The target is a bacterial NifU family protein of the SUF system, which assembles iron-sulfur clusters. Its binding site spans a strand, the adjoining loop and a neighbouring helical surface. All structures and binding outcomes here are computed from models, not measured.

Target sequence: MNMGGLSGLDDLNEMYESIILDHYRNPRKSEKIENSDFEINVNNPFCGDELFIQLKINEGIVDDLSISGNGCAISQSSGSLLAESIQNLNKDQILILITNVRKMMKDEDISEEDRDSLGDIEALEGVKKFPVRIKCALLGWAGLEDLIKDKMTS

Starting design, a 94-residue minibinder: GRLKEELIRRSEAVLSADFDAYEDLRSFGEILSDLIDNFPLENPDAEDVYDLVVDFSVDSPALNPNSPAYEEDIEQLAEDTREFLREMLEMLKQ

In silico complex, binder last:
Amino acid sequence: MNMGGLSGLDDLNEMYESIILDHYRNPRKSEKIENSDFEINVNNPFCGDELFIQLKINEGIVDDLSISGNGCAISQSSGSLLAESIQNLNKDQILILITNVRKMMKDEDISEEDRDSLGDIEALEGVKKFPVRIKCALLGWAGLEDLIKDKMTS
Amino acid sequence: GRLKEELIRRSEAVLSADFDAYEDLRSFGEILSDLIDNFPLENPDAEDVYDLVVDFSVDSPALNPNSPAYEEDIEQLAEDTREFLREMLEMLKQ
Repeated sequence: MNMGGLSGLDDLNEMYESIILDHYRNPRKSEKIENSDFEINVNNPFCGDELFIQLKINEGIVDDLSISGNGCAISQSSGSLLAESIQNLNKDQILILITNVRKMMKDEDISEEDRDSLGDIEALEGVKKFPVRIKCALLGWAGLEDLIKDKMTS
Repeated sequence: GRLKEELIRRSEAVLSADFDAYEDLRSFGEILSDLIDNFPLENPDAEDVYDLVVDFSVDSPALNPNSPAYEEDIEQLAEDTREFLREMLEMLKQ
């Protein structure tokens, strides 16, 4: 049995989040860049989703990026939200953001200020109704974390 | 009920099979998606299973298919998934 029935618009209809639908239909930073400093492919073996992340770094700051791939609507929308949120951030800011997204998914305590800083990323909280889909939502975030921990200097 | 017993049966089949690790992961993903997503965990006895699935989903690594360790990482994830399945089954059979 394949996972093909979990992709596309049917998954998003159950969520109804206009922000998620916008990022699915109009993905941000989805075109590959030619002069990246760092890159990683990440794969979700449970369903076969794959994302490709490219970063261009200038003086410790994300100067340009691309997140592209082949995957379900949730992984694509989440990748687009991620790409929109990390432009001009440094390593520490990105790691804090990733930590807060994970806390949101686990219902762990997040200060009101940290929750406010998530902005549109908060739309991903609806994925918790389908907890297996959390891994789809976090695919790009986990890949970015691995990349910046390995490659970005503080 | 019937869907709980189906989850147990399909999980036990995955644990008893000696297929390649990637096939095991795909089968588990389909089983869990079909059953958990269609049964919101409103039953008090199922809340521990929900928390276990959330923790597994959040904490499982994304894998890099270009890594020279990719096949080893797939096998490790399959082993971790089997351990998760055993824990989930223990909760479900109580």

The binder initially uses its second and third helices to cover target Pro45, Phe46 and the stretch from Lys128 to Leu138. The following loop and fourth helix lie along target Asn41 to Pro45. Each round mutates the incumbent, the best binder so far.

## Round 1: G29R

G29R replaces a second-helix glycine that grazes target Phe46 and Val132. The predicted consequence for complex formation is a large loss, and the starting design stays. No reliable pose emerges, so contacts cannot explain why arginine fares badly in this background.

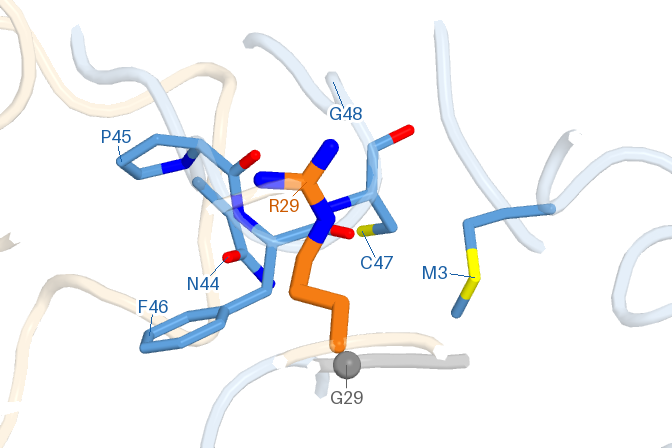
G29R overlaid on the earlier pose near target Pro45, Phe46 and Cys47, with the old side chain gray, the new one orange and target residues blue. These views use one predicted model apiece and draw its polar contacts as dashes; a bond that most other predictions lack is treated as absent in the text.

## Round 2: F56E

F56E alters a third-helix residue resting on target Phe46. Predicted recognition of the target is about equal to the incumbent's, and the mutation is dropped. Glu56 forms a salt bridge with target Lys135, which loses its backbone hydrogen bonds from binder Ser60 and Pro61. The new charge pair may simply offset what is surrendered.

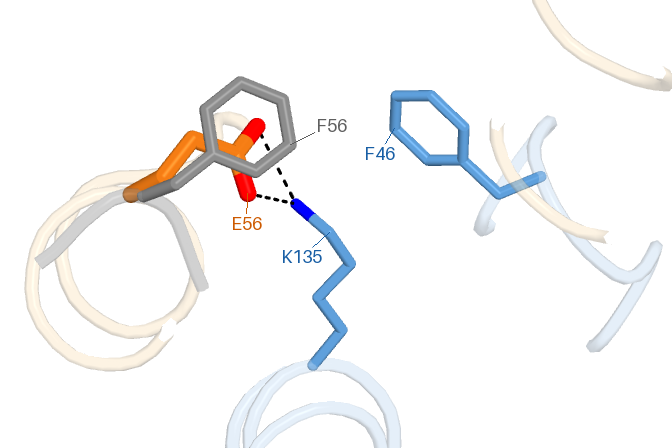
F56E with target Phe46 and Lys135.

## Round 3: L25Y+F28Y+L63H

In the second helix, binder Leu25 touches target Pro45 and Phe46, and Phe28 touches Phe46. In the loop, Leu63 meets target Pro45 and hydrogen-bonds to Asn43, backbone to backbone. Under L25Y+F28Y+L63H, the modelled interaction is essentially unaffected, and the incumbent stays. Tyr25 keeps only Pro45, while Tyr28 and His63 preserve their predecessors' contacts, which may explain the tolerance.

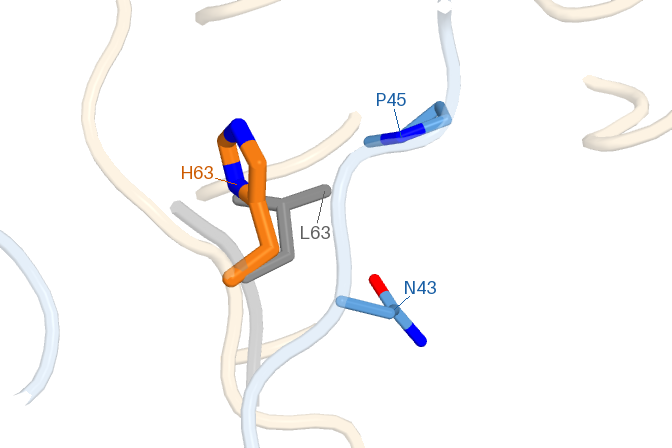
L63H with target Asn43 and Pro45.

## Round 4: Y22V+D37E+Y50W

Binder Tyr22 brushes target Pro45, while Asp37 lies against target Phe130 and pairs with Arg133. Third-helix Tyr50 covers target Pro131 and hydrogen-bonds to the Lys128 backbone. Y22V+D37E+Y50W appears to compromise predicted binding and is discarded. Val22 makes no stable contact, Glu37 keeps the salt bridge but leaves Phe130, and Trp50 keeps Pro131 without the hydrogen bond. Any of these losses could contribute.

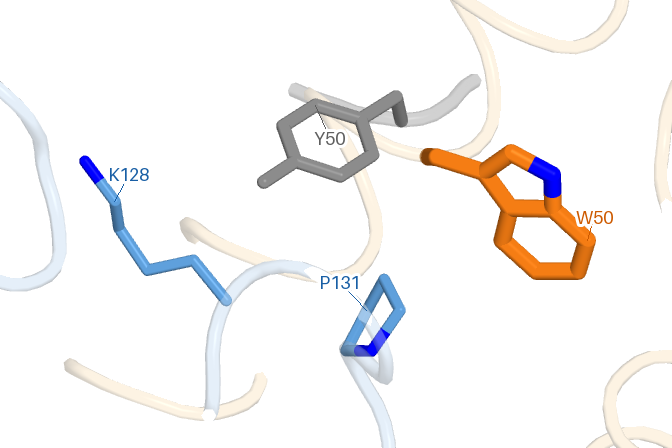
Y50W with target Lys128 and Pro131.

## Round 5: S33W+Y70S+L77Y

Binder Ser33 skims target Val132 and Arg133. In the fourth helix, Tyr70 hydrogen-bonds to target Asn43 and Leu77 rests on Pro45. Given S33W+Y70S+L77Y, the binder is expected to bind worse, so the incumbent stands. Trp33 contacts target Phe46 and Val132, and Tyr77 adds Lys135, but Ser70 loses touch with the target. Binder Leu25 and Leu32 also lose packing, suggesting that the added bulk displaces existing contacts.

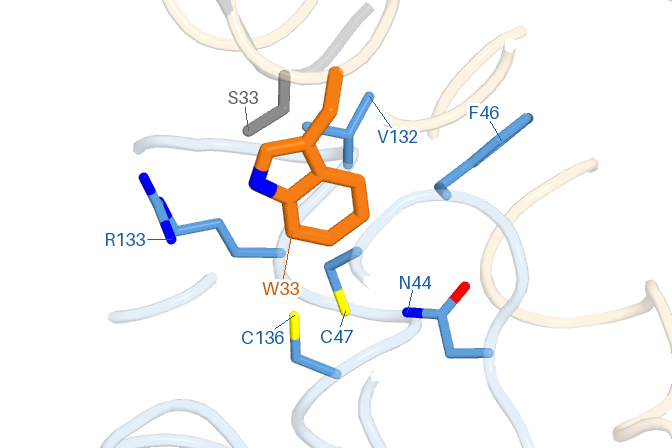
S33W near target Phe46, Val132 and Arg133, with the old binder overlaid on the new pose.

## Round 6: V54E+V58E+L63F

In the third helix, Val54 touches target Lys106 and Ile134, and Val58 touches Arg102, Lys106 and Leu138. Binder Leu63 lies by target Asn43 and Pro45. According to the prediction, V54E+V58E+L63F binds worse than the incumbent, and it is rejected. Phe63 retains the leucine's contacts, but Glu54 approaches the like-charged target Asp107 and Glu58 keeps only Lys106. Repulsion and lost nonpolar packing are plausible causes.

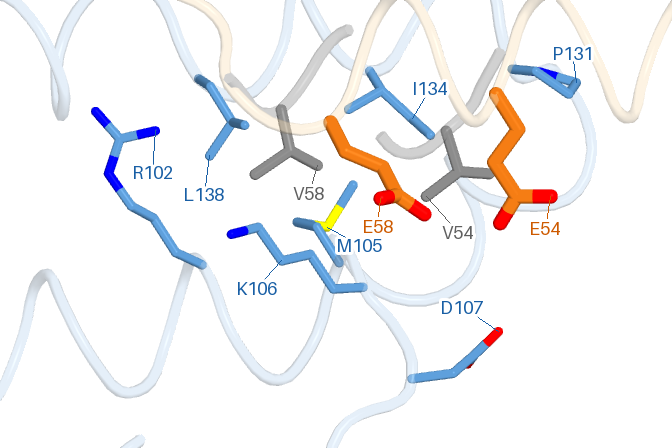
V54E and V58E with target Arg102, Lys106, Asp107, Ile134 and Leu138.

## Round 7: V54I

V54I adds a carbon to the valine contacting target Lys106 and Ile134. The computed consequence for complex formation is negligible, and valine stays. Ile54 has the same partners, suggesting room for a slightly larger aliphatic group but no reward for it.

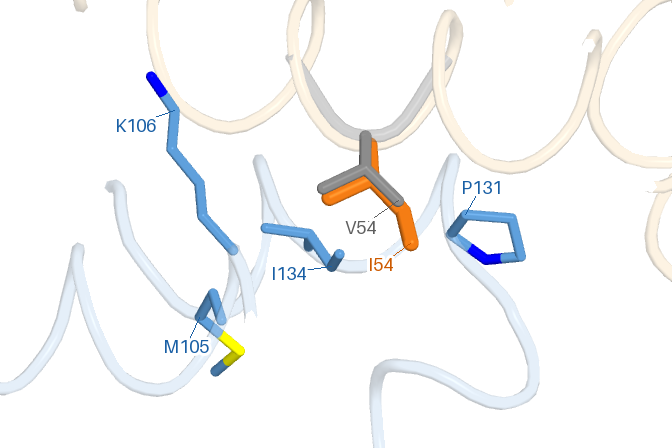
V54I with target Met105, Lys106, Pro131 and Ile134.

## Round 8: E30N+P61K+P65R

Binder Glu30 has no persistent target contact. In the loop, the Pro61 backbone hydrogen-bonds to target Lys135, and Pro65 lies along Asn41, Val42 and Asn43. With E30N+P61K+P65R, predicted recognition roughly matches that of the incumbent, which is retained. Arg65 gains a salt bridge with target Glu50 and a backbone hydrogen bond with Asn41, but neither Asn30 nor Lys61 engages the target. Gains and losses may cancel.

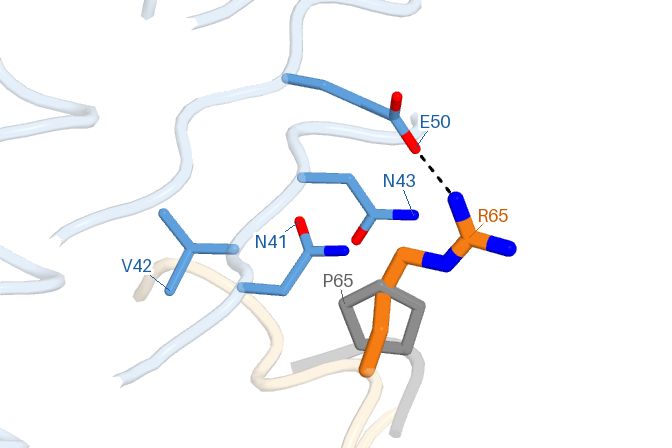
P65R with target Asn41, Val42, Asn43 and Glu50.

## Round 9: R26L+F56V+V58S

Binder Arg26 and Phe56 both lean on target Phe46, while Val58 meets target Arg102, Lys106 and Leu138. Under R26L+F56V+V58S, the modelled interaction is strongly disfavoured, and the set is dropped. There is no dependable pose to inspect. Shrinking side chains at separate patches may remove too much packing at once.

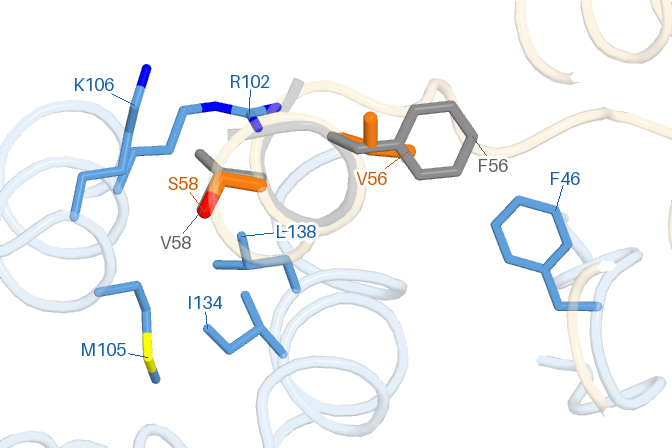
V58S and F56V with target Phe46, Arg102, Lys106 and Leu138.

## Round 10: V54W

V54W places a large ring where valine meets target Lys106 and Ile134. It appears to compromise predicted binding severely and is discarded. Trp54 adds packing on target Met105 and Pro131, with a hydrogen bond to the Met105 backbone. However, binder Val53 loses target Val132, and Val58 loses Arg102 and Leu138. The ring probably disturbs the seating of the helix in a way that isoleucine does not.

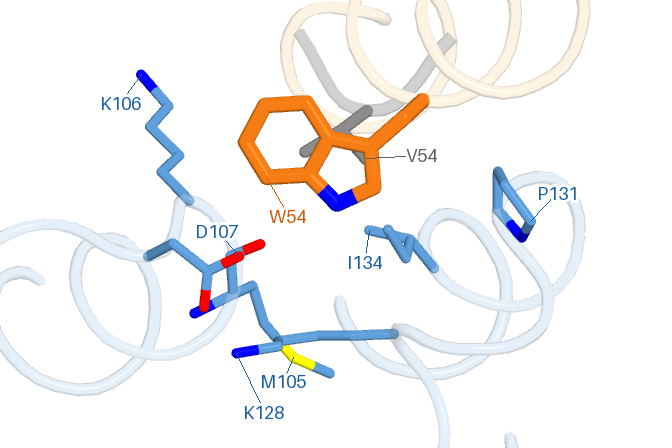
V54W with target Met105, Lys106, Pro131 and Ile134.

## Round 11: R26F+E30W+N66L

Binder Arg26 rests on target Phe46, Glu30 has no lasting partner, and loop residue Asn66 grazes target Asn41. Given R26F+E30W+N66L, the binder is expected to bind far worse, so the incumbent stays. Leu66 settles against Asn41, but neither new aromatic engages the target, and binder Leu63 loses target Pro45. Weaker coverage of that target loop may contribute, though it hardly explains so large a decline.

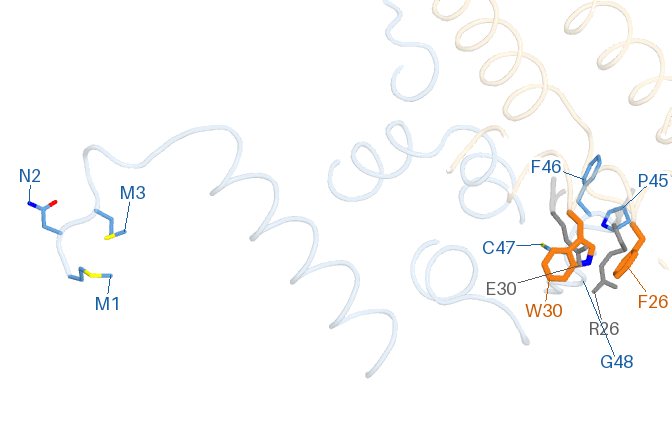
R26F and E30W near target Pro45, Phe46 and Cys47.

## Round 12: F28L

F28L shrinks a second-helix residue lying against target Phe46. According to the prediction, the variant binds better, and it becomes the incumbent. Leu28 has no stable target contact in this model, so the contacts do not explain the gain. A smaller side chain may let its neighbours settle more comfortably.

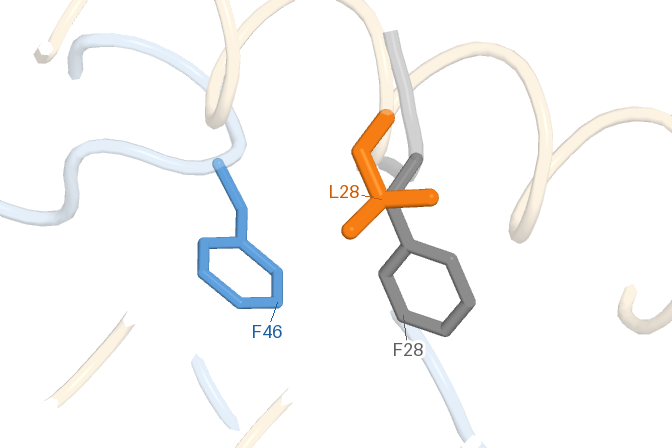
F28L with target Phe46.

## Round 13: G29R+D37E+M91L

In the new incumbent, Gly29 skims target Phe46, while Asp37 touches target Phe130 and Val132 and hydrogen-bonds to the latter's backbone. Fourth-helix Met91 makes no regular target contact. The predicted consequence of G29R+D37E+M91L is a large loss in complex formation, and the set is rejected. Without a trustworthy pose, the cause remains unresolved.

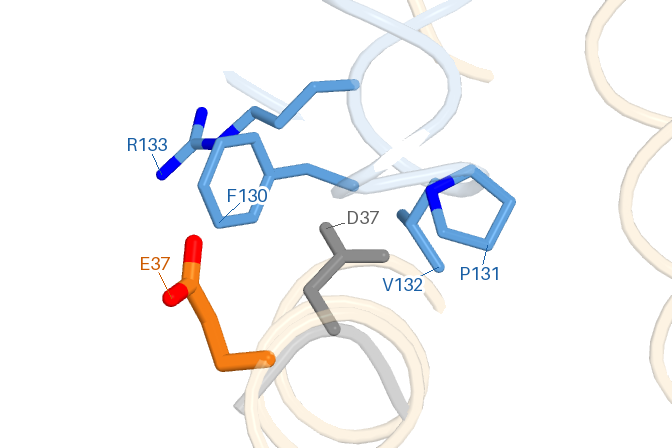
D37E overlaid on the earlier pose near target Phe130, Val132 and Arg133.

## Round 14: G29R+S33N+D37E

These mutations run along one face of the second helix. Gly29 grazes target Phe46, Ser33 grazes target Val132 and Arg133, and Asp37 engages target Phe130 and Val132. With G29R+S33N+D37E, predicted recognition is far poorer, and the incumbent is kept. Again no reliable pose forms. Every variant containing Glu37 has declined, hinting that the shorter aspartate fits better, although D37E is never tested alone.

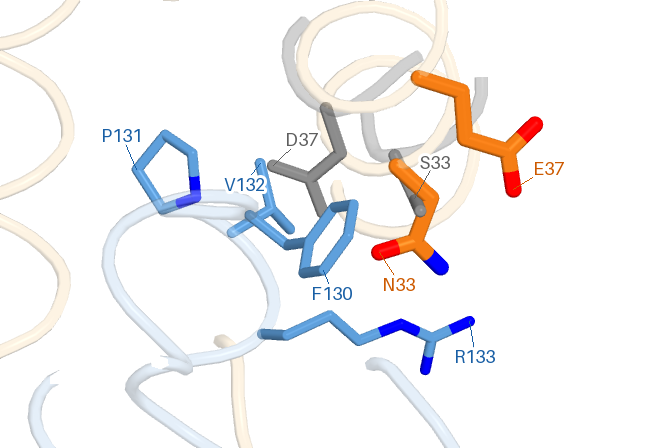
D37E and S33N overlaid on the earlier pose near target Phe130, Val132 and Arg133.

## Round 15: G29R+S33N+P40L

Binder Gly29 and Ser33 lightly touch target Phe46 and Val132/Arg133, respectively, while Pro40, further along the helix, has no consistent partner. Under G29R+S33N+P40L, the modelled interaction is favoured, and the set joins F28L in the incumbent.

Arg29 lies against target Phe46 and Cys47 and hydrogen-bonds to the Pro45 backbone. Asn33 touches target Val132 and hydrogen-bonds to Lys135 and the Phe46 backbone. Leu40 covers target Pro131, and binder Leu41 gains target Lys129. Polar side chains thus satisfy exposed loop backbone while leucine extends the nonpolar surface.

Since G29R and S33N also appear in round 14, their value evidently depends on context. Keeping Asp37, replacing a helix-distorting proline, or both may allow them to fit.

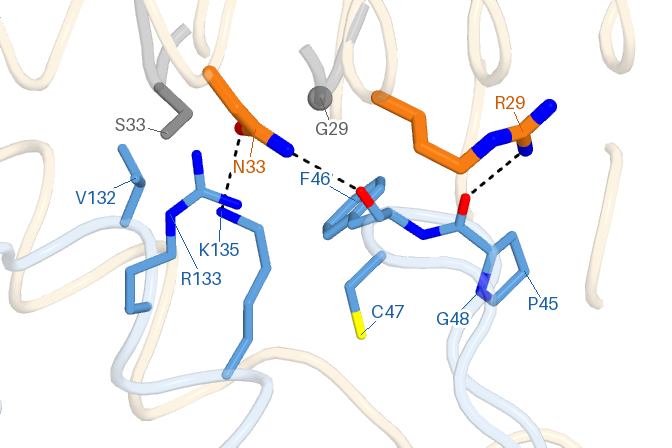
S33N and G29R with target Pro45, Phe46, Cys47, Val132 and Lys135.

## Round 16: L41V

L41V shortens a second-helix residue touching target Lys129 and Phe130. It appears roughly neutral for predicted binding, and leucine stays. Val41 keeps Phe130 but loses Lys129, suggesting that the lysine contact adds little.

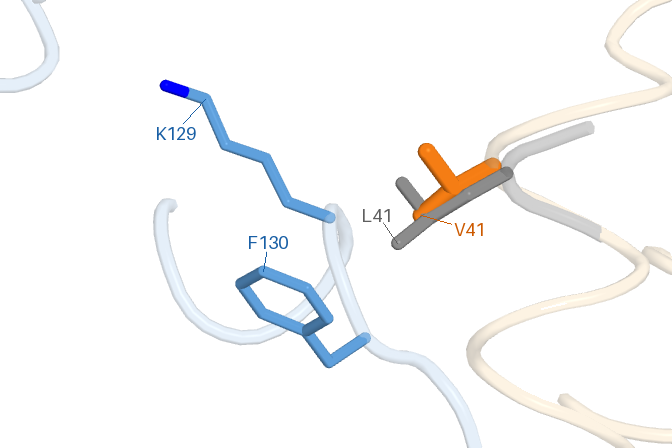
L41V with target Lys129 and Phe130.

## Round 17: Y50V

Y50V removes the tyrosine that covers target Pro131 and hydrogen-bonds to the Lys128 backbone. Given this mutation, the binder is expected to bind worse, and tyrosine is retained. Val50 loses the hydrogen bond and only grazes Pro131, although binder Val54 now contacts that proline. Tryptophan also lost this bond in round 4, so tyrosine's combination of ring and hydroxyl probably suits the position.

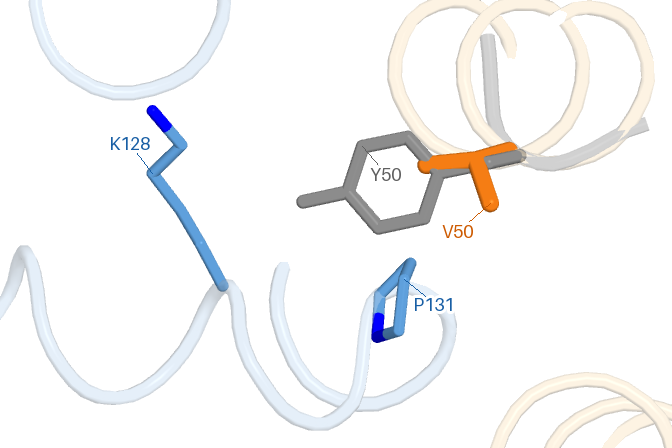
Y50V with target Lys128 and Pro131.

## What the predictions favor

The best design carries F28L+G29R+S33N+P40L. Its predicted binding is far better than the starting design's, and its interface is modelled with confidence.

Final sequence: GRLKEELIRRSEAVLSADFDAYEDLRSLREILNDLIDNFLLENPDAEDVYDLVVDFSVDSPALNPNSPAYEEDIEQLAEDTREFLREMLEMLKQ

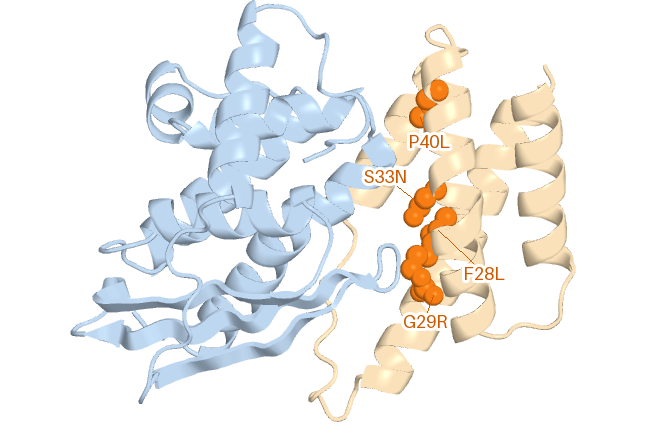
The final complex, with the target pale blue, the binder pale orange and side chains that differ from the start as orange spheres.

The predictions favor nonpolar coverage of target Pro45 and Phe46, supplied by binder Leu25, Phe56, Ile74 and Leu77. Leucine is preferred over phenylalanine at position 28 and touches Phe46 in the final model. Binder Arg29 and Asn33 add hydrogen bonds to this loop's backbone, although their benefit appears only together with Leu40 and Asp37.

Target Phe130, Pro131 and Val132 form another nonpolar patch, covered by binder Ile36, Leu40, Leu41 and Val53. Tyrosine is favored at binder position 50, where it also reaches the target Lys128 backbone. Binder Asp34 and Asp37 complement target Arg133. Compact aliphatic residues at binder positions 54 and 58 suit the surface around target Lys106, Ile134 and Leu138. The binder loop tolerates more variety, with position 63 bonding to target Asn43 through its backbone whether it carries leucine, histidine or phenylalanine.

The predictions argue against tryptophan at binder position 54, valine at 50, and Arg29 introduced alone. From combined mutations, they more tentatively discourage glutamate at 37 or 54 and polar residues at 58. New contacts bring no predicted gain in several variants that give up existing packing, so additions should preserve the fit of their neighbours.